# Tuning a minibinder against a Fromanvirus protein

The target is a DUF6378 domain-containing protein from Fromanvirus. Its binding site is a mostly helical surface that mixes hydrophobic and aromatic side chains with polar and charged ones. Here we compare a series of variants of a 76-residue minibinder.

Target sequence: MTTSTKETTMSESILEEAQRLIHGERNKNYGHPRENFADIAALYSGYLGQPISDIDVANLMILMKIARVKGTGYHRDSFTDIAGYAGCVERIYEEPVPETMLVAGYVAPEQGTT

Starting binder: NKEEKREFLASVLIKLRDRGLINDPKILEMAENGTAEEVEKAAKRVSKKLLLKKAKEDPDEGPFIKLGPRLKEEDQ

Structure prediction before any mutation:
Amino acid sequence: MTTSTKETTMSESILEEAQRLIHGERNKNYGHPRENFADIAALYSGYLGQPISDIDVANLMILMKIARVKGTGYHRDSFTDIAGYAGCVERIYEEPVPETMLVAGYVAPEQGTT
Amino acid sequence: NKEEKREFLASVLIKLRDRGLINDPKILEMAENGTAEEVEKAAKRVSKKLLLKKAKEDPDEGPFIKLGPRLKEEDQ
């Protein structure tokens, strides 16, 4: 069924697309994941009355994409999103924290053992 | 503990103001001076309202965080 002949135009893999989204145009339009996910985390925290972190938000988004695939079958965008959210977690954990955020009281998420 | 929960939820309200998501001065007054019950009620009400607004803006996806524009129609 699927041909491997590359008769198509130049297309990205899911991993390449996710990388582009989280670092390129996404960064211009949605800001850094520390800020963007923190906004949603604050809304969930206020509604639920308990702490929800930016990492929790990323994980919840991944779970929701998995649930959608389970319910409706393969959609490329769902897997691009799963990879993108994982990449956002990497950015939150591993990129330098701007000094303005540290002064504002940002506390980096706890590192796991590797 | 009720006082720790108050402080946390007050900080949530202040964060939402700092991010420009709320501007109602009554909410900021509540964050600074409200009782634990008043702060919790305000935080829940404001957060629910904003989450529902996001859900209305995307009824198929709800309040999901979008990653950005995609390459579309390649596999229509």

At the start, binder helices 1 and 3 lie along the target stretch from D39 to P51, and helix 4 reaches target F37, I40 and K65. Below, residues belong to the binder unless marked as the target's. All structures and binding effects are computed, and none has been tested experimentally.

## Round 1: L16W

L16, in helix 1, rests against target L43. Does the L16W variant hold the target more tightly?

Prediction: Seemingly not; its grip loosens.

Tryptophan touches target A42 and L43, and K15 gains a salt bridge to target D39, but K5 and F8 lose contacts. The bulky ring may disturb how the helix sits, and leucine stays.

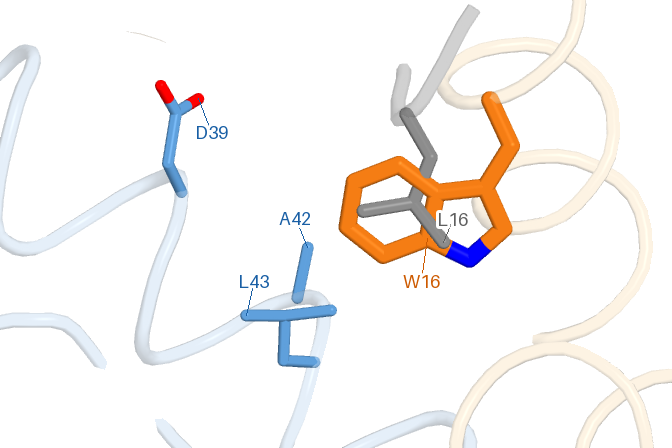
L16W beside target D39, A42 and L43, with the old side chain gray, the new one orange and target residues blue. In every panel, a dashed line is a polar contact in that particular model; the text counts only contacts that most of the models share.

## Round 2: K48R and P69I

K48, in helix 3, leans on target Y47, while P69, in helix 4, has no steady partner. Do K48R and P69I improve predicted affinity?

Prediction: Yes, affinity improves, and both carry forward.

R48 and I69 both meet target Y47. The binder shifts, bringing D58 and D60 to target Y30 and giving D60 a salt bridge to target R26. Replacing proline may steady the helix while adding hydrophobic surface, though neither substitution is tested alone.

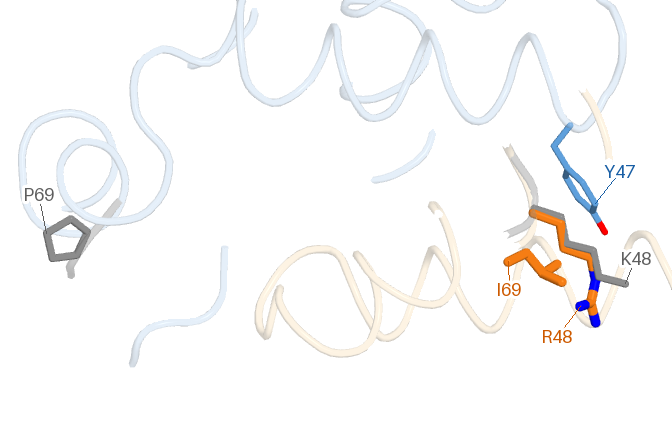
P69I and K48R around target Y47, with the old binder laid onto the new pose.

## Round 3: K5Q

K5, early in helix 1, touches target G49. How would binding shift with K5Q?

Prediction: It would probably not shift.

Glutamine hydrogen-bonds to the backbone of target G49, while L9 loses touch with that residue. This looks like an even trade, and K5 stays.

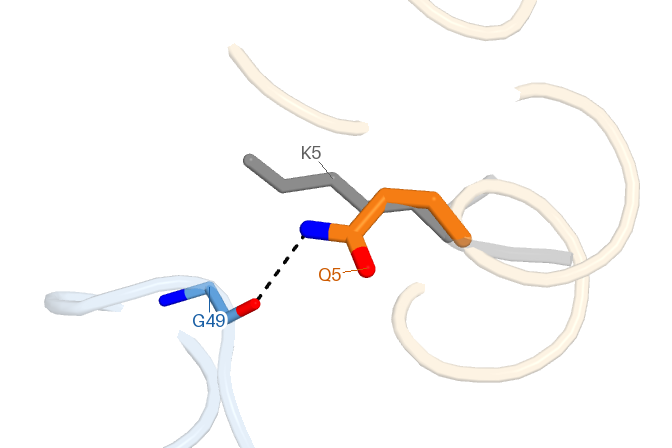
K5Q next to target G49.

## Round 4: R19Y and G68I

R19, in helix 1, forms a salt bridge with target D39, and G68, in helix 4, only grazes target Y44. Which way does modeled binding move with R19Y and G68I?

Prediction: Upward, so both join the best design so far.

Y19 lies against target A38 and D39, and I68 against target Y44. A backbone hydrogen bond from I69 to target Y47 appears as one from I65 to target Y44 goes. Added nonpolar contact plausibly outweighs the lost salt bridge, but the credit belongs to the pair.

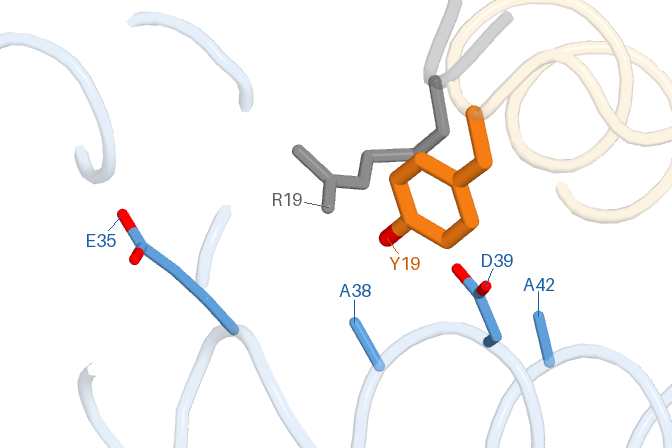
R19Y among target E35, A38, D39 and A42.

## Round 5: K44Q

K44, in helix 3, touches target Y47 and shares a backbone hydrogen bond with target G46. Is K44Q expected to lose or gain affinity against the best design so far?

Prediction: It gains affinity and is kept.

Q44 still touches target Y47 but drops the hydrogen bond, while the distant D60 gains a backbone hydrogen bond to target Y30. The local contacts do not explain the gain.

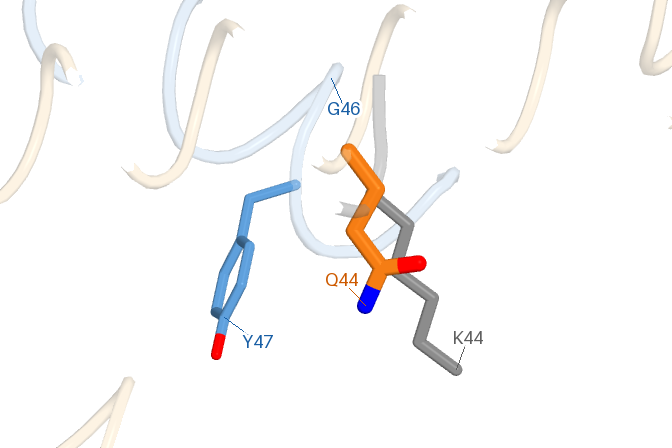
K44Q beside target G46 and Y47.

## Round 6: P59D and I65V

P59, in the loop before helix 4, brushes target Y30, and I65, within that helix, sits against target I40 and Y44. Do P59D and I65V damage the interface?

Prediction: Yes, binding likely suffers badly.

The variant cannot be placed reliably on the target, so its contacts are unknown. A floppier loop and a smaller hydrophobic side chain could both contribute. Neither is kept.

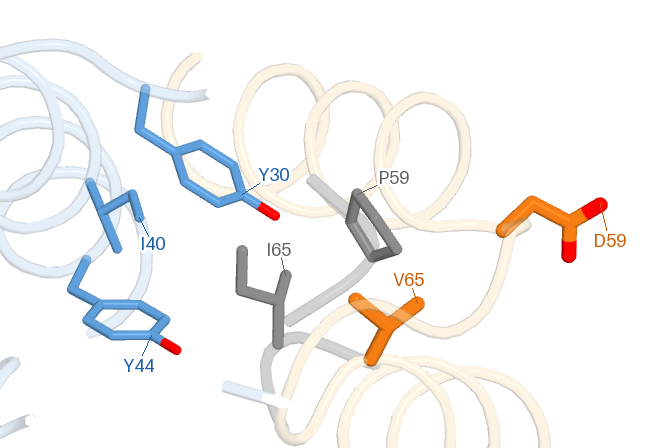
I65V and P59D near target Y30, I40 and Y44, with the variant laid onto the earlier design's pose.

## Round 7: S47Y and I69H

S47, in helix 3, nestles against target L43, G46 and Y47. I69 touches that same tyrosine and makes a backbone hydrogen bond to it. Do S47Y and I69H give a tighter hold?

Prediction: Seemingly not; the grip loosens sharply.

The binder's new tyrosine misses target L43, and H69 hydrogen-bonds to target Y47 without isoleucine's packing. Crowding at position 47 or lost hydrophobic contact at 69 may be responsible, and both are dropped.

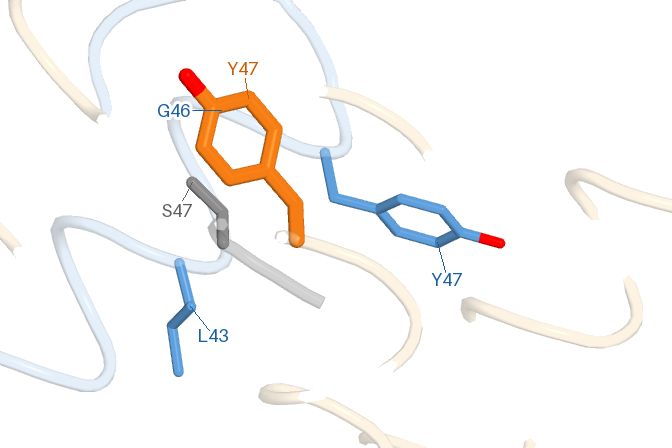
Binder substitution S47Y against target L43, G46 and Y47.

## Round 8: D58N

Loop residue D58 touches and hydrogen-bonds to target Y30. Does D58N improve predicted affinity?

Prediction: No, affinity drops.

Although similar in size, asparagine makes no steady target contact. It swaps an acceptor oxygen for a donor group, which may spoil the hydrogen bond without offering anything in return. D58 stays.

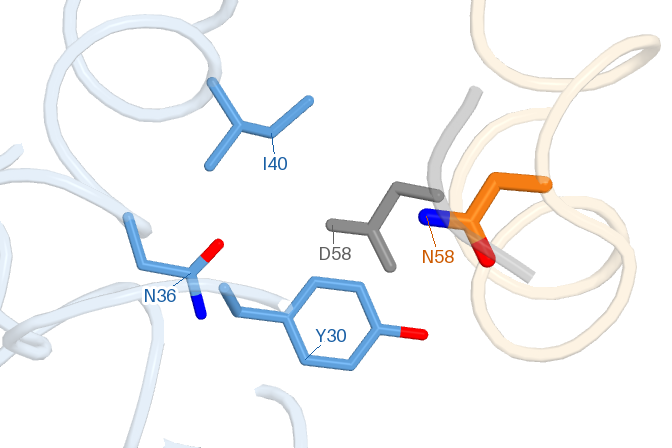
D58N near target Y30, N36 and I40.

## Round 9: D60E and E73Y

Loop residue D60 forms a salt bridge with target R26 and hydrogen-bonds to target Y30. E73, in helix 4, hydrogen-bonds to target Y47. How would binding respond to D60E and E73Y?

Prediction: It would likely weaken a great deal.

E60 has no steady partner, and Y73 only skims target Y47. Elsewhere, D18 and Y19 leave target A104, and K54 loses its hydrogen bond to target N36. Glutamate keeps the charge, so its extra length may be at fault, though it is not tested alone. Neither substitution is kept.

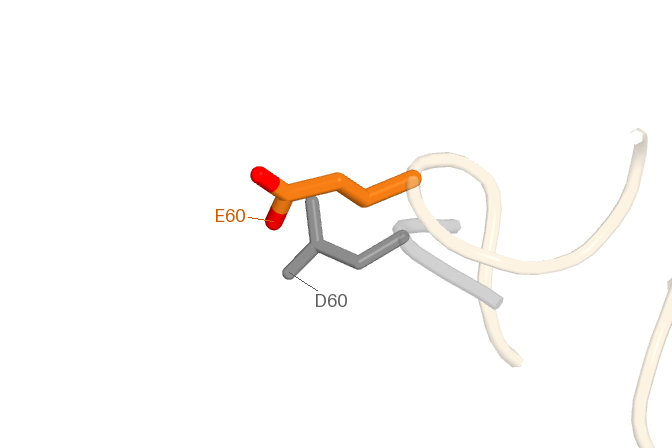
D60E with the old binder laid onto the new pose and no target residue close enough to draw.

## Round 10: L9A and D60F

L9, in helix 1, lightly contacts target S45, G46 and G49, while D60 engages target R26 and Y30. Which way does modeled binding move with L9A and D60F?

Prediction: Nowhere; it stays about flat.

A9 makes no steady contact. F60 gives up the polar bonds but still lies against target Y30, so aromatic packing may compensate. The best design so far is unchanged.

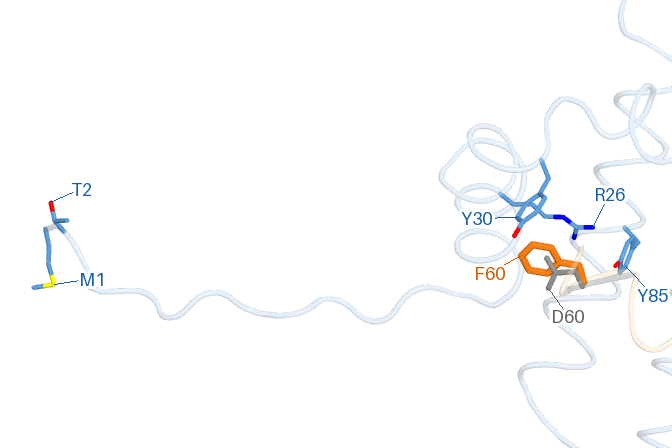
D60F with target M1, T2, R26, Y30 and Y85.

## Round 11: L9T and D58L

L9 sits at the fringe of the interface, and D58 hydrogen-bonds to target Y30. Is a variant with L9T and D58L expected to lose or gain affinity?

Prediction: Neither gain nor loss.

T9 has no steady partner, while L58 reaches target Y30, N36 and I40. That broader packing seems to offset the hydrogen bonds lost here and at K54. The pair is not adopted.

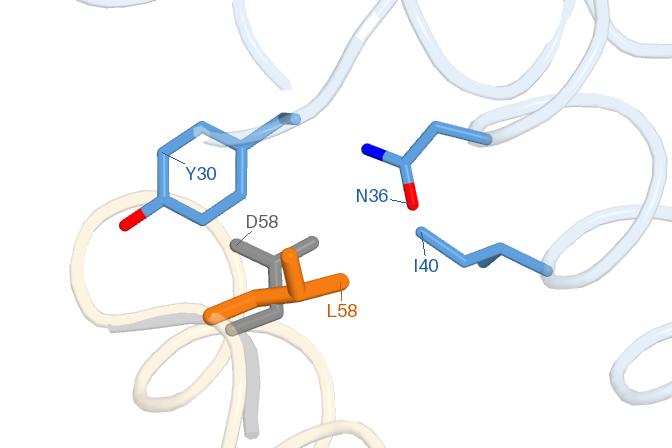
D58L beside target Y30, N36 and I40.

## Round 12: L50V and D58W

L50, in helix 3, rests on target L43, and D58 on target Y30. Do L50V and D58W harm the interface?

Prediction: Yes, binding likely suffers severely.

V50 still reaches target L43, but W58 finds no steady contact, and the links to target A104 and N36 disappear. Tryptophan may be too large here, although the shorter valine could also matter. Both are set aside.

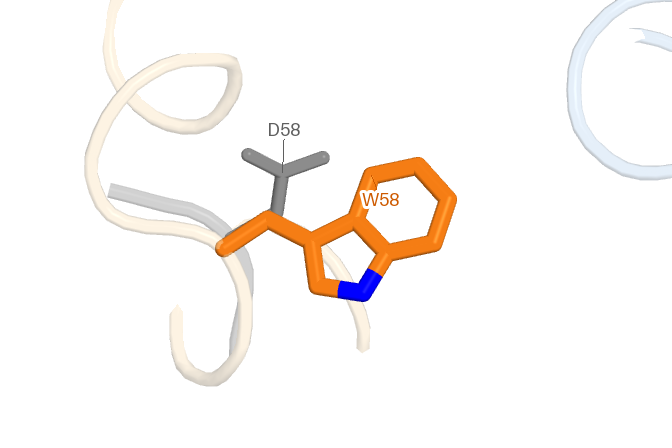
D58W with the old binder laid onto the new pose and no target residue within drawing range.

## Round 13: P59L and F64V

P59 grazes target Y30, and F64, in helix 4, covers target L60, M61 and M64. Does the variant with P59L and F64V hold on more tightly?

Prediction: Seemingly not; its grip is far looser.

L59 has no steady contact, and V64 reaches only target M64. Poorer coverage of this hydrophobic patch and a less constrained loop are both plausible causes. Neither carries forward.

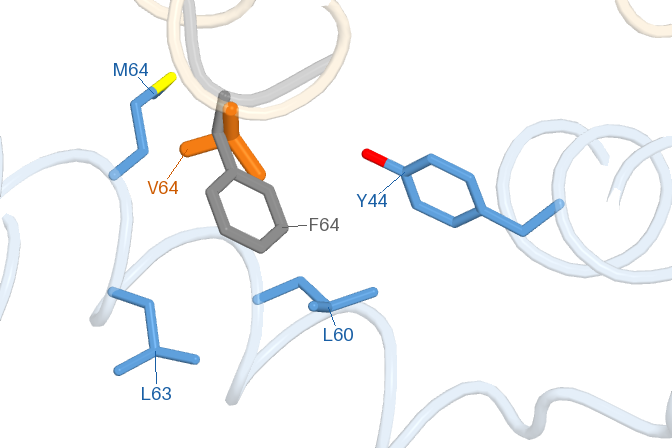
F64V near target Y44, L60, L63 and M64, with the old binder laid onto the new pose.

## Round 14: P59V

Now P59, with its slight touch on target Y30, changes alone. Does P59V improve predicted affinity?

Prediction: No, affinity drops steeply.

Valine makes no steady contact, and the links to target A104 and N36 go again. Such a large effect from a residue that hardly meets the target suggests that proline's rigid ring shapes the loop for its neighbors. Its loss could also account for rounds 6 and 13. P59 stays.

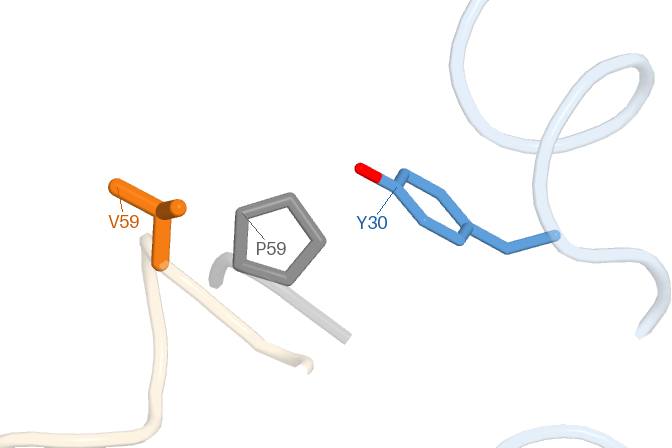
P59V beside target Y30.

## Round 15: D60G

D60 ties the loop to target R26 and Y30. How would binding shift with D60G, which removes the side chain?

Prediction: It would likely weaken.

Glycine keeps none of those contacts. It offers neither aspartate's polar bonds nor phenylalanine's packing surface, and it may loosen the loop. D60 stays.

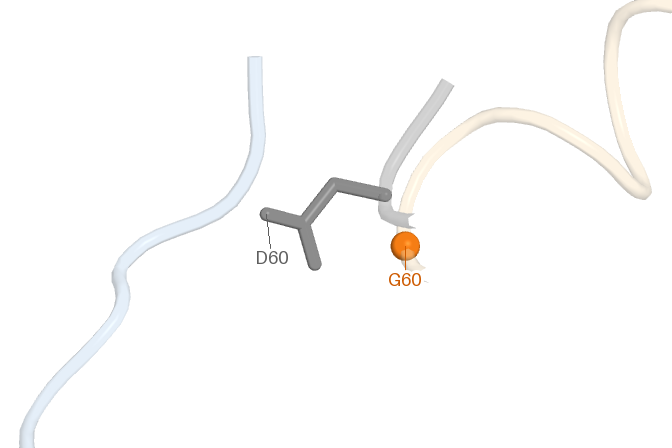
D60G with the old binder laid onto the new pose and no target residue near enough to show.

## Round 16: D58F and I69F

D58 contacts target Y30, and I69 lies against target Y47. Which way does modeled binding move with D58F and I69F?

Prediction: Downward, by a wide margin.

The binder shifts. F69 keeps the backbone hydrogen bond and spreads across target Y44, Y47 and L48, but F58 has no steady partner, and Y19 leaves target A42 and A104. Extra contact in one place apparently cannot offset a poorer fit elsewhere. The pair is dropped.

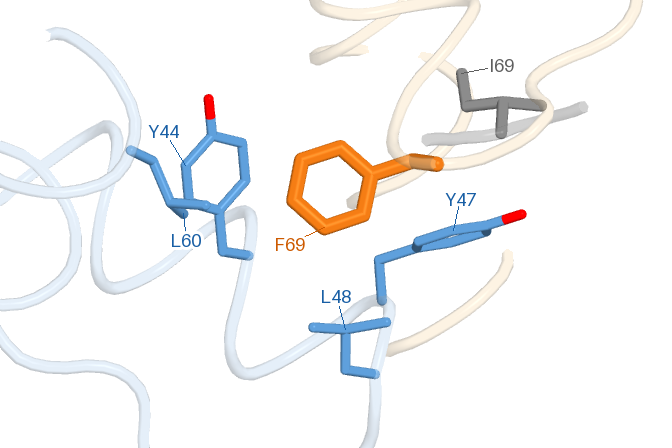
I69F among target Y44, Y47, L48 and L60, with the old binder laid onto the new pose.

## Round 17: L50Y and E73Y

L50 touches target L43, and E73 hydrogen-bonds to target Y47. Is affinity expected to fall or rise with L50Y and E73Y?

Prediction: Neither; it stays about level.

Y50 keeps the contact with target L43, while Y73 merely brushes target Y47. The E73 hydrogen bond therefore looks dispensable, which points toward D60E as the main problem in round 9. The best design so far stands.

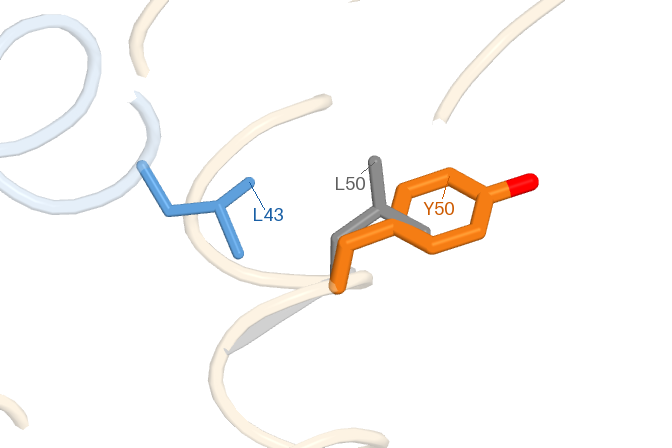
L50Y against target L43.

## Round 18: D58F and E61D

D58 meets target Y30. E61, in helix 4, forms a salt bridge with target R26, hydrogen-bonds to target Y85 and lies against target F37, I40 and M61. Do D58F and E61D damage the interface?

Prediction: Yes, binding likely suffers.

F58 again has no steady contact, and D61 only skims target M61 and Y85. Aspartate may be too short to reach glutamate's partners, but its effect cannot be separated from that of D58F. Neither is kept.

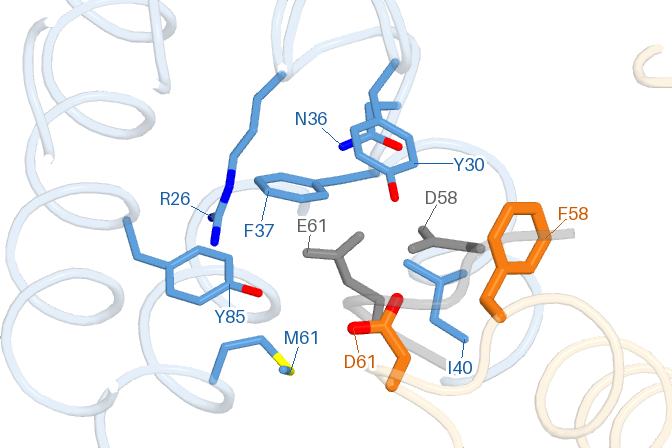
E61D and D58F with target R26, Y30, N36, F37, I40, M61 and Y85.

## The design with R19Y, K44Q, K48R, G68I and P69I

The best design overall comes from round 5. It is predicted to bind far better than the start, and its interface is modeled with confidence.

Final binder: NKEEKREFLASVLIKLRDYGLINDPKILEMAENGTAEEVEKAAQRVSRKLLLKKAKEDPDEGPFIKLIIRLKEEDQ

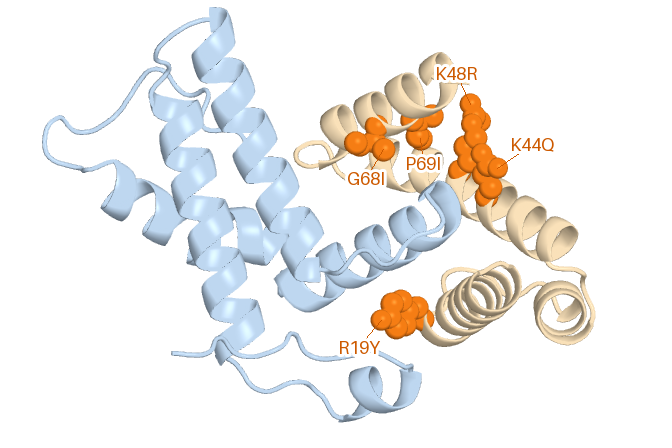
The whole final complex, with the target pale blue, the binder pale orange and side chains that differ from the start as orange spheres.

## What this target wants from a binder

The predictions favor close packing around target L43, Y44 and Y47. Binder L51, I65, I68 and I69 supply aliphatic surface, Q44 and R48 flank target Y47, and a small serine fits at position 47. Nearby, F64 covers target L60, M61 and M64, while F8, L16 and Y19 seat helix 1.

Around target R26 and Y30, they favor proline at 59, apparently for loop shape, and glutamate's reach at 61. Aspartate suits positions 58 and 60, although leucine at 58 or phenylalanine at 60, each tested with a change at position 9, does about as well. Every tolerated option at these two positions keeps contact with target Y30.

Positions 5, 9, 50 and 73 appear to accept some variation. The predictions argue against replacing P59, and against tryptophan at 16, asparagine at 58 or glycine at 60. With less certainty, since they come from paired substitutions, they also disfavor aromatics at 58, glutamate at 60, tyrosine at 47 together with histidine at 69, and a shorter side chain at 61.